The target is a thioredoxin domain-containing protein from Aphidomorpha.

Target sequence: MFLNVAKNMSFSKIISRTFSLTTTRHRIIKIQDQEDFNSQVLKSKEPVVIDFFATWCGPCKMLLPRIEKIIEEHNGTIHLVKVDIDDNAEIAMEYGVSVVPELVLMKDGKVQGKMIGLQDEDKLKKFVSKLSESSTEKK

Starting minibinder sequence: DLELFQMVVEMARRMMKHGTDEEVHEFLMEFLPILIERAKDEADRRELESMYARVKKGLSPDAEHQILFQFFLLVRKMAERAANQ

Folding the sequences together gives this model.
Amino acid sequence: MFLNVAKNMSFSKIISRTFSLTTTRHRIIKIQDQEDFNSQVLKSKEPVVIDFFATWCGPCKMLLPRIEKIIEEHNGTIHLVKVDIDDNAEIAMEYGVSVVPELVLMKDGKVQGKMIGLQDEDKLKKFVSKLSESSTEKK
Amino acid sequence: DLELFQMVVEMARRMMKHGTDEEVHEFLMEFLPILIERAKDEADRRELESMYARVKKGLSPDAEHQILFQFFLLVRKMAERAANQ
């Protein structure tokens, strides 16, 4: 691991934070506020998967690596964002989210689907594939 | 009741961000019966009663935090209705 003997605690922390910030090409963006949501989600040219979560939510932590893996398989054509409902309750309210975890599919500013709860990868893959089928979307 | 609902909304928001599991439980036990008494919409009252019954039975901390979130959303809607009439 690095030169922990010299300044071990600080160096280890820096690597951890840097790795977290640079882990994927379709980076996990944590939404900061309504303006950030508007720019990252509503104005996005690419489809977006929104992961509504909370820090107290055990199943939310299990869901994240599963959805990350699936989004990575789409090679940057689908974005993944996270919305903490404790910090952004108004955004959650706007999209009818009352339970976490919940995933919301967005394309061109329109909801394409919603999925509540912890799900296995097969169900998540099928769910996300709706973004590839949006040419037949319902109005 | 607008002032009450608005105050409870802000308390719930603070509880969501900073509340310990015990503080969340105590908050819900204190304010659910108050809101049940003041609810004028029957659907709101039934939803509050359902929340209260579940909290009284004892829930995991995660489940109580889910109820706190749902409570915040509901009281906010109650405040909006009160402000409009």

All structures and binding outcomes here are computed predictions, not measurements.

## Step 1: Lys17Asn

Lys17Asn gives a predicted loss in affinity. Binder Lys17, on helix 1, only grazes target Asp86 and Asp87, and the variant cannot be placed reliably. A positive charge near this acidic loop may help even without close contact. The starting sequence remains the working design.

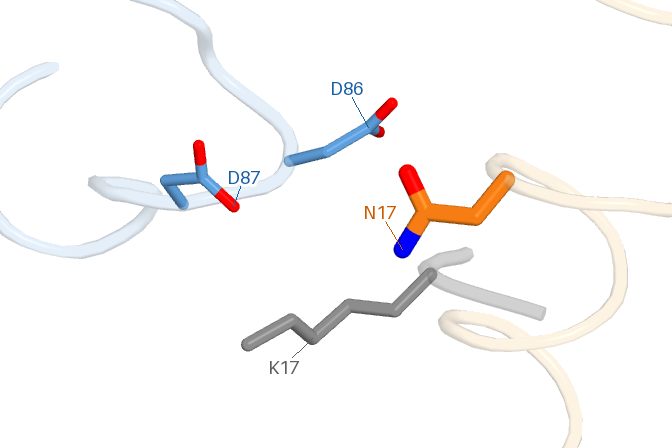
Lys17Asn beside target Asp86 and Asp87, with the old side chain in gray, the new one in orange and target residues in blue. Dashes in these pictures mark polar contacts in a single prediction; the description keeps to bonds found in a majority of the models.

## Step 2: Gln66Tyr/Phe69Val

For predicted binding, Gln66Tyr/Phe69Val is strongly detrimental. On binder helix 4, Gln66 lies against target Trp56 and Val99 and hydrogen-bonds to the Val100 backbone, while binder Phe69 covers target Ile85, Ala92, Val97 and Ser98. The variant has no dependable pose and is dropped. Losing either the amide or the large hydrophobic ring could be responsible.

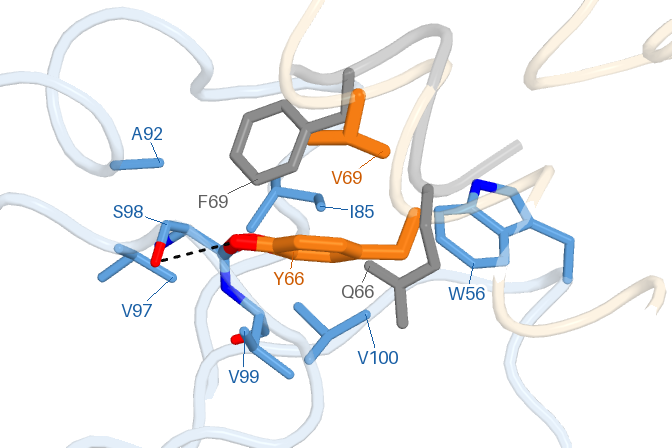
Gln66Tyr/Phe69Val with target Trp56, Ile85, Ala92 and Val97 through Val100.

## Step 3: Arg13Tyr

The Arg13Tyr variant is expected to bind more weakly than the working design. Arg13, on binder helix 1, forms a salt bridge with target Glu90, whereas tyrosine merely brushes target Asp86 and Asp87. The lost charge pair is the likely cost, and arginine stays.

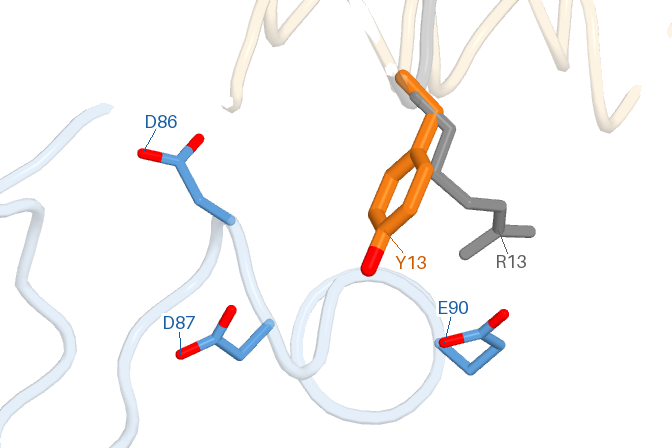
Arg13Tyr with target Asp86, Asp87 and Glu90.

## Step 4: Leu73Pro

In the prediction, Leu73Pro performs worse than the working design. Binder Leu73 rests on target Met93 and Ser98, and the variant's placement is uncertain. Proline lacks a backbone amide hydrogen and probably distorts helix 4, as well as offering less surface for packing. It is not kept.

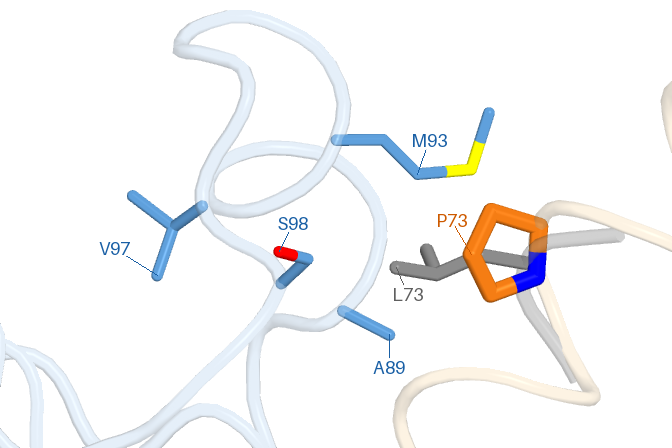
Leu73Pro with target Ala89, Met93, Val97 and Ser98.

## Step 5: Phe72Ile

Under Phe72Ile, modelled binding is worse. The ring of binder Phe72 reaches from helix 4 to target Ala89, but isoleucine makes no consistent contact. The shorter, branched side chain seems unable to span the gap, and phenylalanine is retained.

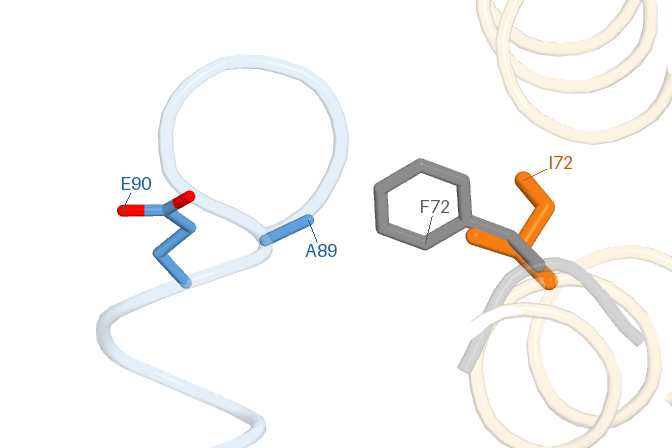
Phe72Ile with target Ala89 and Glu90.

## Step 6: Lys17Tyr/Phe69Ala

Against the working design, Lys17Tyr/Phe69Ala is predicted to make a far poorer binder. No reliable pose emerges, and the pair is discarded. Alanine would leave the hydrophobic patch at target Ile85, Ala92 and Val97 largely uncovered, while tyrosine removes a charge near the acidic loop. Their shares of the loss are unknown.

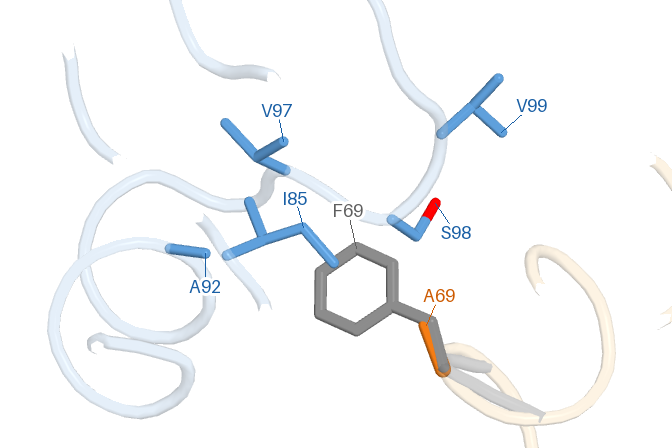
Phe69Ala, laid onto the earlier design's pose, with target Ile85, Ala92 and Val97 through Val99.

## Step 7: Gln70Thr

Gln70Thr brings a computed loss in affinity. Gln70, on binder helix 4, sits against target Ser98 and hydrogen-bonds to its backbone. Threonine is also polar but may be too short to make that bond, though the variant's pose is too uncertain to show this. Glutamine stays.

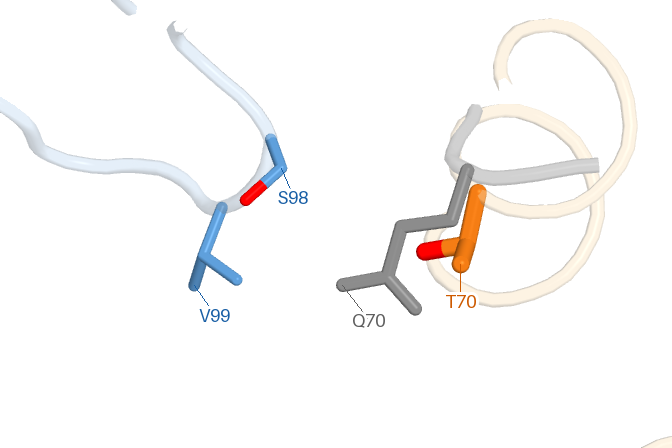
Gln70Thr with target Ser98 and Val99.

## Step 8: Met16Gln/Leu73Met

Met16Gln/Leu73Met is predicted to be detrimental to binding. Binder Met16, on helix 1, contacts target Ile85 and Asp86, and binder Leu73 meets target Met93 and Ser98. Glutamine is more polar than the residue it replaces and methionine more flexible, so either might loosen the packing. The variant has no trustworthy pose and is set aside.

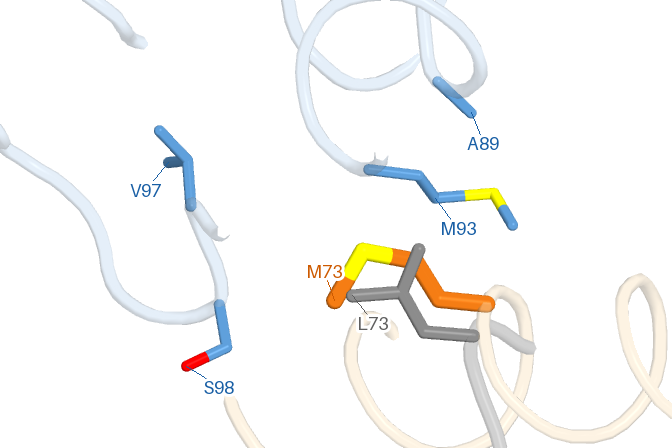
Leu73Met with target Ala89, Met93, Val97 and Ser98.

## Step 9: Met16Tyr/Lys17Ser

Met16Tyr/Lys17Ser is expected to show much weaker binding than the working design. Both binder positions face the target loop from Ile85 to Asp87. A rigid ring may fit there less easily than methionine, and serine gives up lysine's charge, but the new contacts cannot be established. Neither mutation is kept.

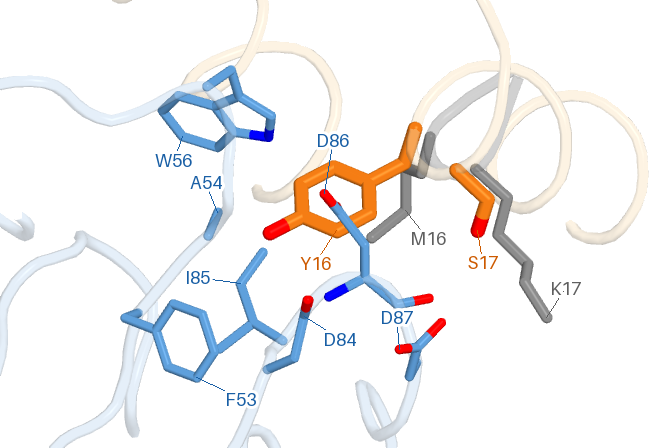
Met16Tyr/Lys17Ser, laid onto the earlier design's pose, with target Phe53, Ala54, Trp56 and Asp84 through Asp87.

## Step 10: Met16Arg/Leu73Ile

As modelled, Met16Arg/Leu73Ile performs better than the working design. Binder Arg16 keeps contact with target Asp86, adds a salt bridge to it and hydrogen-bonds to the backbones of target Ile85 and Asp86. Binder Ile73 preserves the packing against target Met93 and Ser98. Elsewhere, binder Phe69 gains contact with target Ala89, and binder Lys77 loses its contact with target Met93.

Arginine's long, positive side chain looks well suited to the acidic loop, although its effect is not separated from that of isoleucine. Both mutations enter the working design.

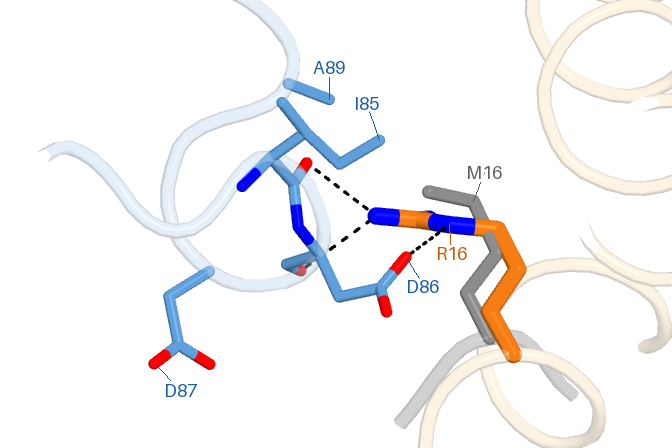
Met16Arg with target Ile85, Asp86, Asp87 and Ala89.

## Step 11: Phe72Asn/Ile73Asp

Under Phe72Asn/Ile73Asp, predicted binding is far worse. Binder Phe72 now only skims target Ala89, while binder Ile73 lies against target Met93 and Ser98. The variant cannot be positioned with confidence and is dropped. Polar replacements probably suit this largely nonpolar surface poorly, and aspartate would be costly to bury.

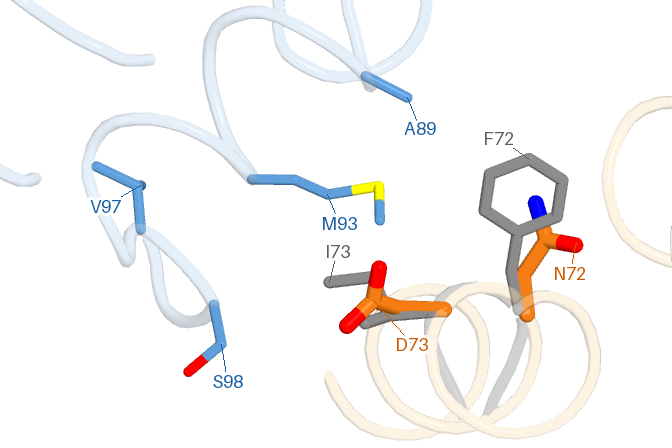
Phe72Asn/Ile73Asp, laid onto the earlier design's pose, with target Ala89, Met93, Val97 and Ser98.

## Step 12: Lys17Ile/Arg76Glu

Lys17Ile/Arg76Glu is predicted to leave a much poorer binder. In the working design, binder Lys17 now forms a salt bridge with target Asp87. Binder Arg76, on helix 4, forms another with target Glu90 and lies along target Met93. The variant, which has no reliable pose, removes one positive charge and reverses the other, plausibly turning attraction into repulsion. Both basic residues stay.

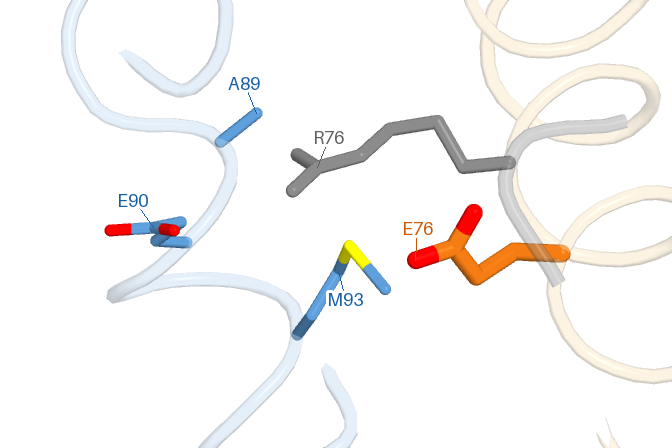
Arg76Glu with target Ala89, Glu90 and Met93.

## Step 13: Arg16Lys/Gln66Arg

Arg16Lys/Gln66Arg gives a large predicted loss in affinity. Lysine keeps the charge of binder Arg16 but may not reproduce its bonds to the target Ile85 and Asp86 backbones. Arginine may also be too long for the place binder Gln66 occupies by target Trp56, Val99 and Val100. With the pose unresolved, the cause remains open, and the pair is not carried forward.

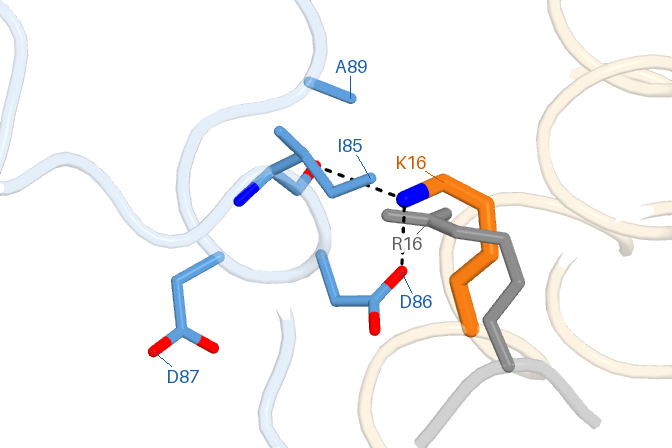
Arg16Lys with target Ile85, Asp86, Asp87 and Ala89.

## Step 14: Lys17Glu/Gln70Tyr

For computed binding, Lys17Glu/Gln70Tyr is highly detrimental. Glutamate puts a negative charge where binder Lys17 pairs with target Asp87, and tyrosine replaces the amide that bonds to the target Ser98 backbone. Either could contribute, though no dependable structure shows how. The working design is unchanged.

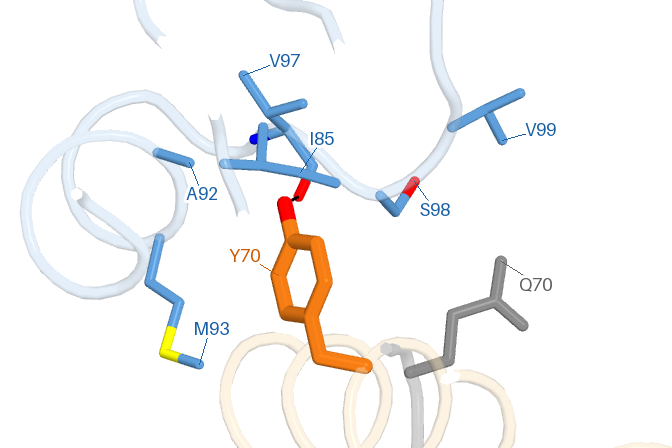
Gln70Tyr with target Ile85, Ala92, Met93 and Val97 through Val99.

## Step 15: Phe69Trp

The Phe69Trp variant is expected to bind much more strongly than the working design. Binder Trp69 keeps phenylalanine's contacts with target Ile85, Ala89, Ala92 and Ser98, extends to Met93 and hydrogen-bonds to the Val97 backbone. The pose also shifts.

The larger indole appears to fill the hydrophobic patch more fully, and its NH supplies a hydrogen-bond donor that phenylalanine lacks. As the only mutation, it accounts for the gain, and it joins the working design.

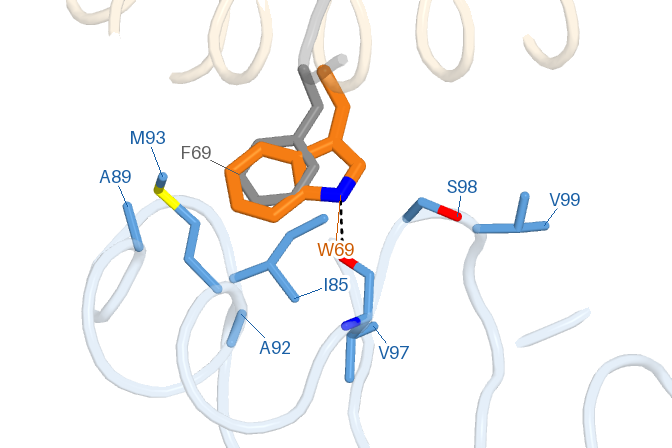
Phe69Trp with target Ile85, Ala89, Ala92, Met93 and Val97 through Val99.

## Step 16: Arg16Asn/Phe72Tyr

In the prediction, Arg16Asn/Phe72Tyr performs about on par with the working design. Binder Asn16 gives up arginine's salt bridge and backbone bonds and only lightly touches target Trp56 and Asp86. Binder Tyr72 rests on target Ala89, as phenylalanine does. The pose shifts, and binder Trp69 loses contact with target Met93.

The contacts do not explain why these losses cost so little. Tyrosine may compensate, or arginine may matter less than its bonds suggest. The pair is not adopted.

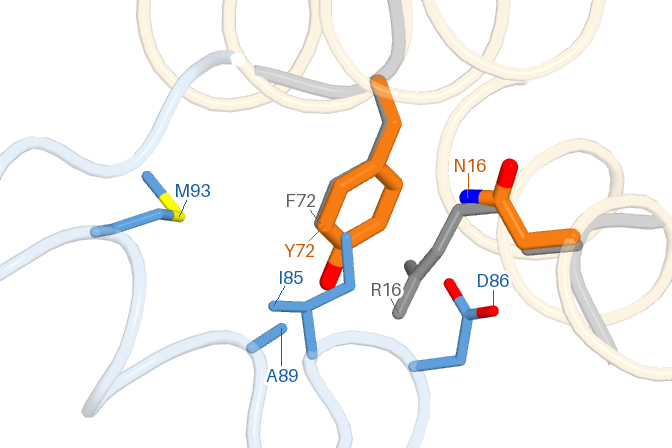
Arg16Asn/Phe72Tyr with target Ile85, Asp86, Ala89 and Met93.

## Step 17: Met51Lys/Phe72Tyr

Under Met51Lys/Phe72Tyr, predicted binding is better. Binder position 51, on helix 3, has no persistent target contact with either side chain. Binder Tyr72 trades phenylalanine's packing against target Ala89 for glancing contacts with Ala89, Glu90 and Met93. These contacts offer no clear reason for the gain, and neither mutation can be credited alone. Both are kept.

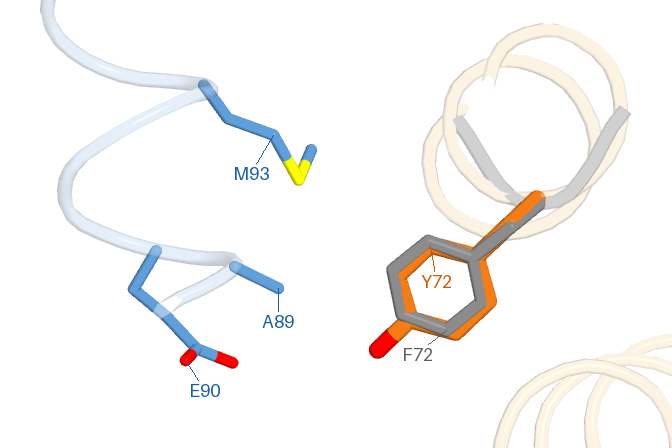
Phe72Tyr with target Ala89, Glu90 and Met93.

## The resulting design and what the target favors

The best design overall is Met16Arg/Met51Lys/Phe69Trp/Phe72Tyr/Leu73Ile. It has a confidently modelled interface and is predicted to bind far better than the start.

Final sequence: DLELFQMVVEMARRMRKHGTDEEVHEFLMEFLPILIERAKDEADRRELESKYARVKKGLSPDAEHQILWQFYILVRKMAERAANQ

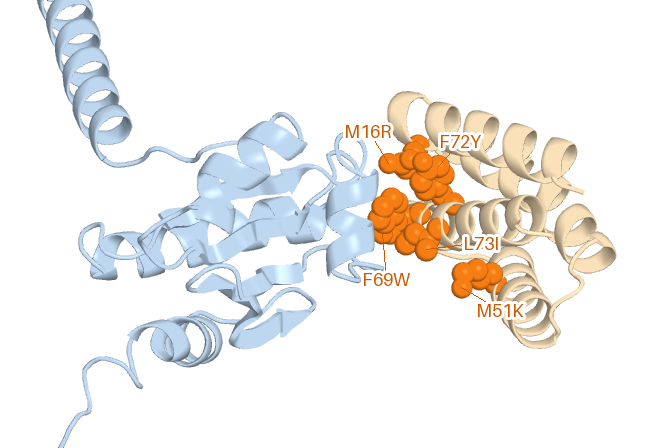
The whole final complex, with the target in pale blue, the binder in pale orange and side chains that differ from the start as orange spheres.

The predictions favor an interface carried mainly by binder helix 4. The clearest preference is tryptophan at position 69, covering target Ile85, Ala89, Ala92 and Ser98 while bonding to the Val97 backbone. Beside it, binder Gln66 and Gln70 supply amides that reach the backbones of target Val100 and Ser98. Binder position 73 suits a branched hydrophobic residue against target Met93, and position 72 appears to prefer an aromatic ring despite its light contact. Binder His65 meets target Trp56, and binder Asp62 bonds to the target Gly58 backbone, but neither is tested by mutation.

Around this core, the predictions favor positive side chains: binder Arg16, Lys17 and Arg76 pair with target Asp86, Asp87 and Glu90, respectively. The case for Arg16 is less firm, since asparagine is tolerated alongside Tyr72. Binder Arg13 is preferred to tyrosine in the starting design, although its salt bridge is not among the final contacts.

The predictions argue against proline in helix 4, shortening binder Gln70 and removing the charge of binder Lys17. On the evidence of paired mutations only, they also disfavor small residues at binder position 69, bulky replacements for either glutamine, and acidic residues at binder positions 17, 73 and 76.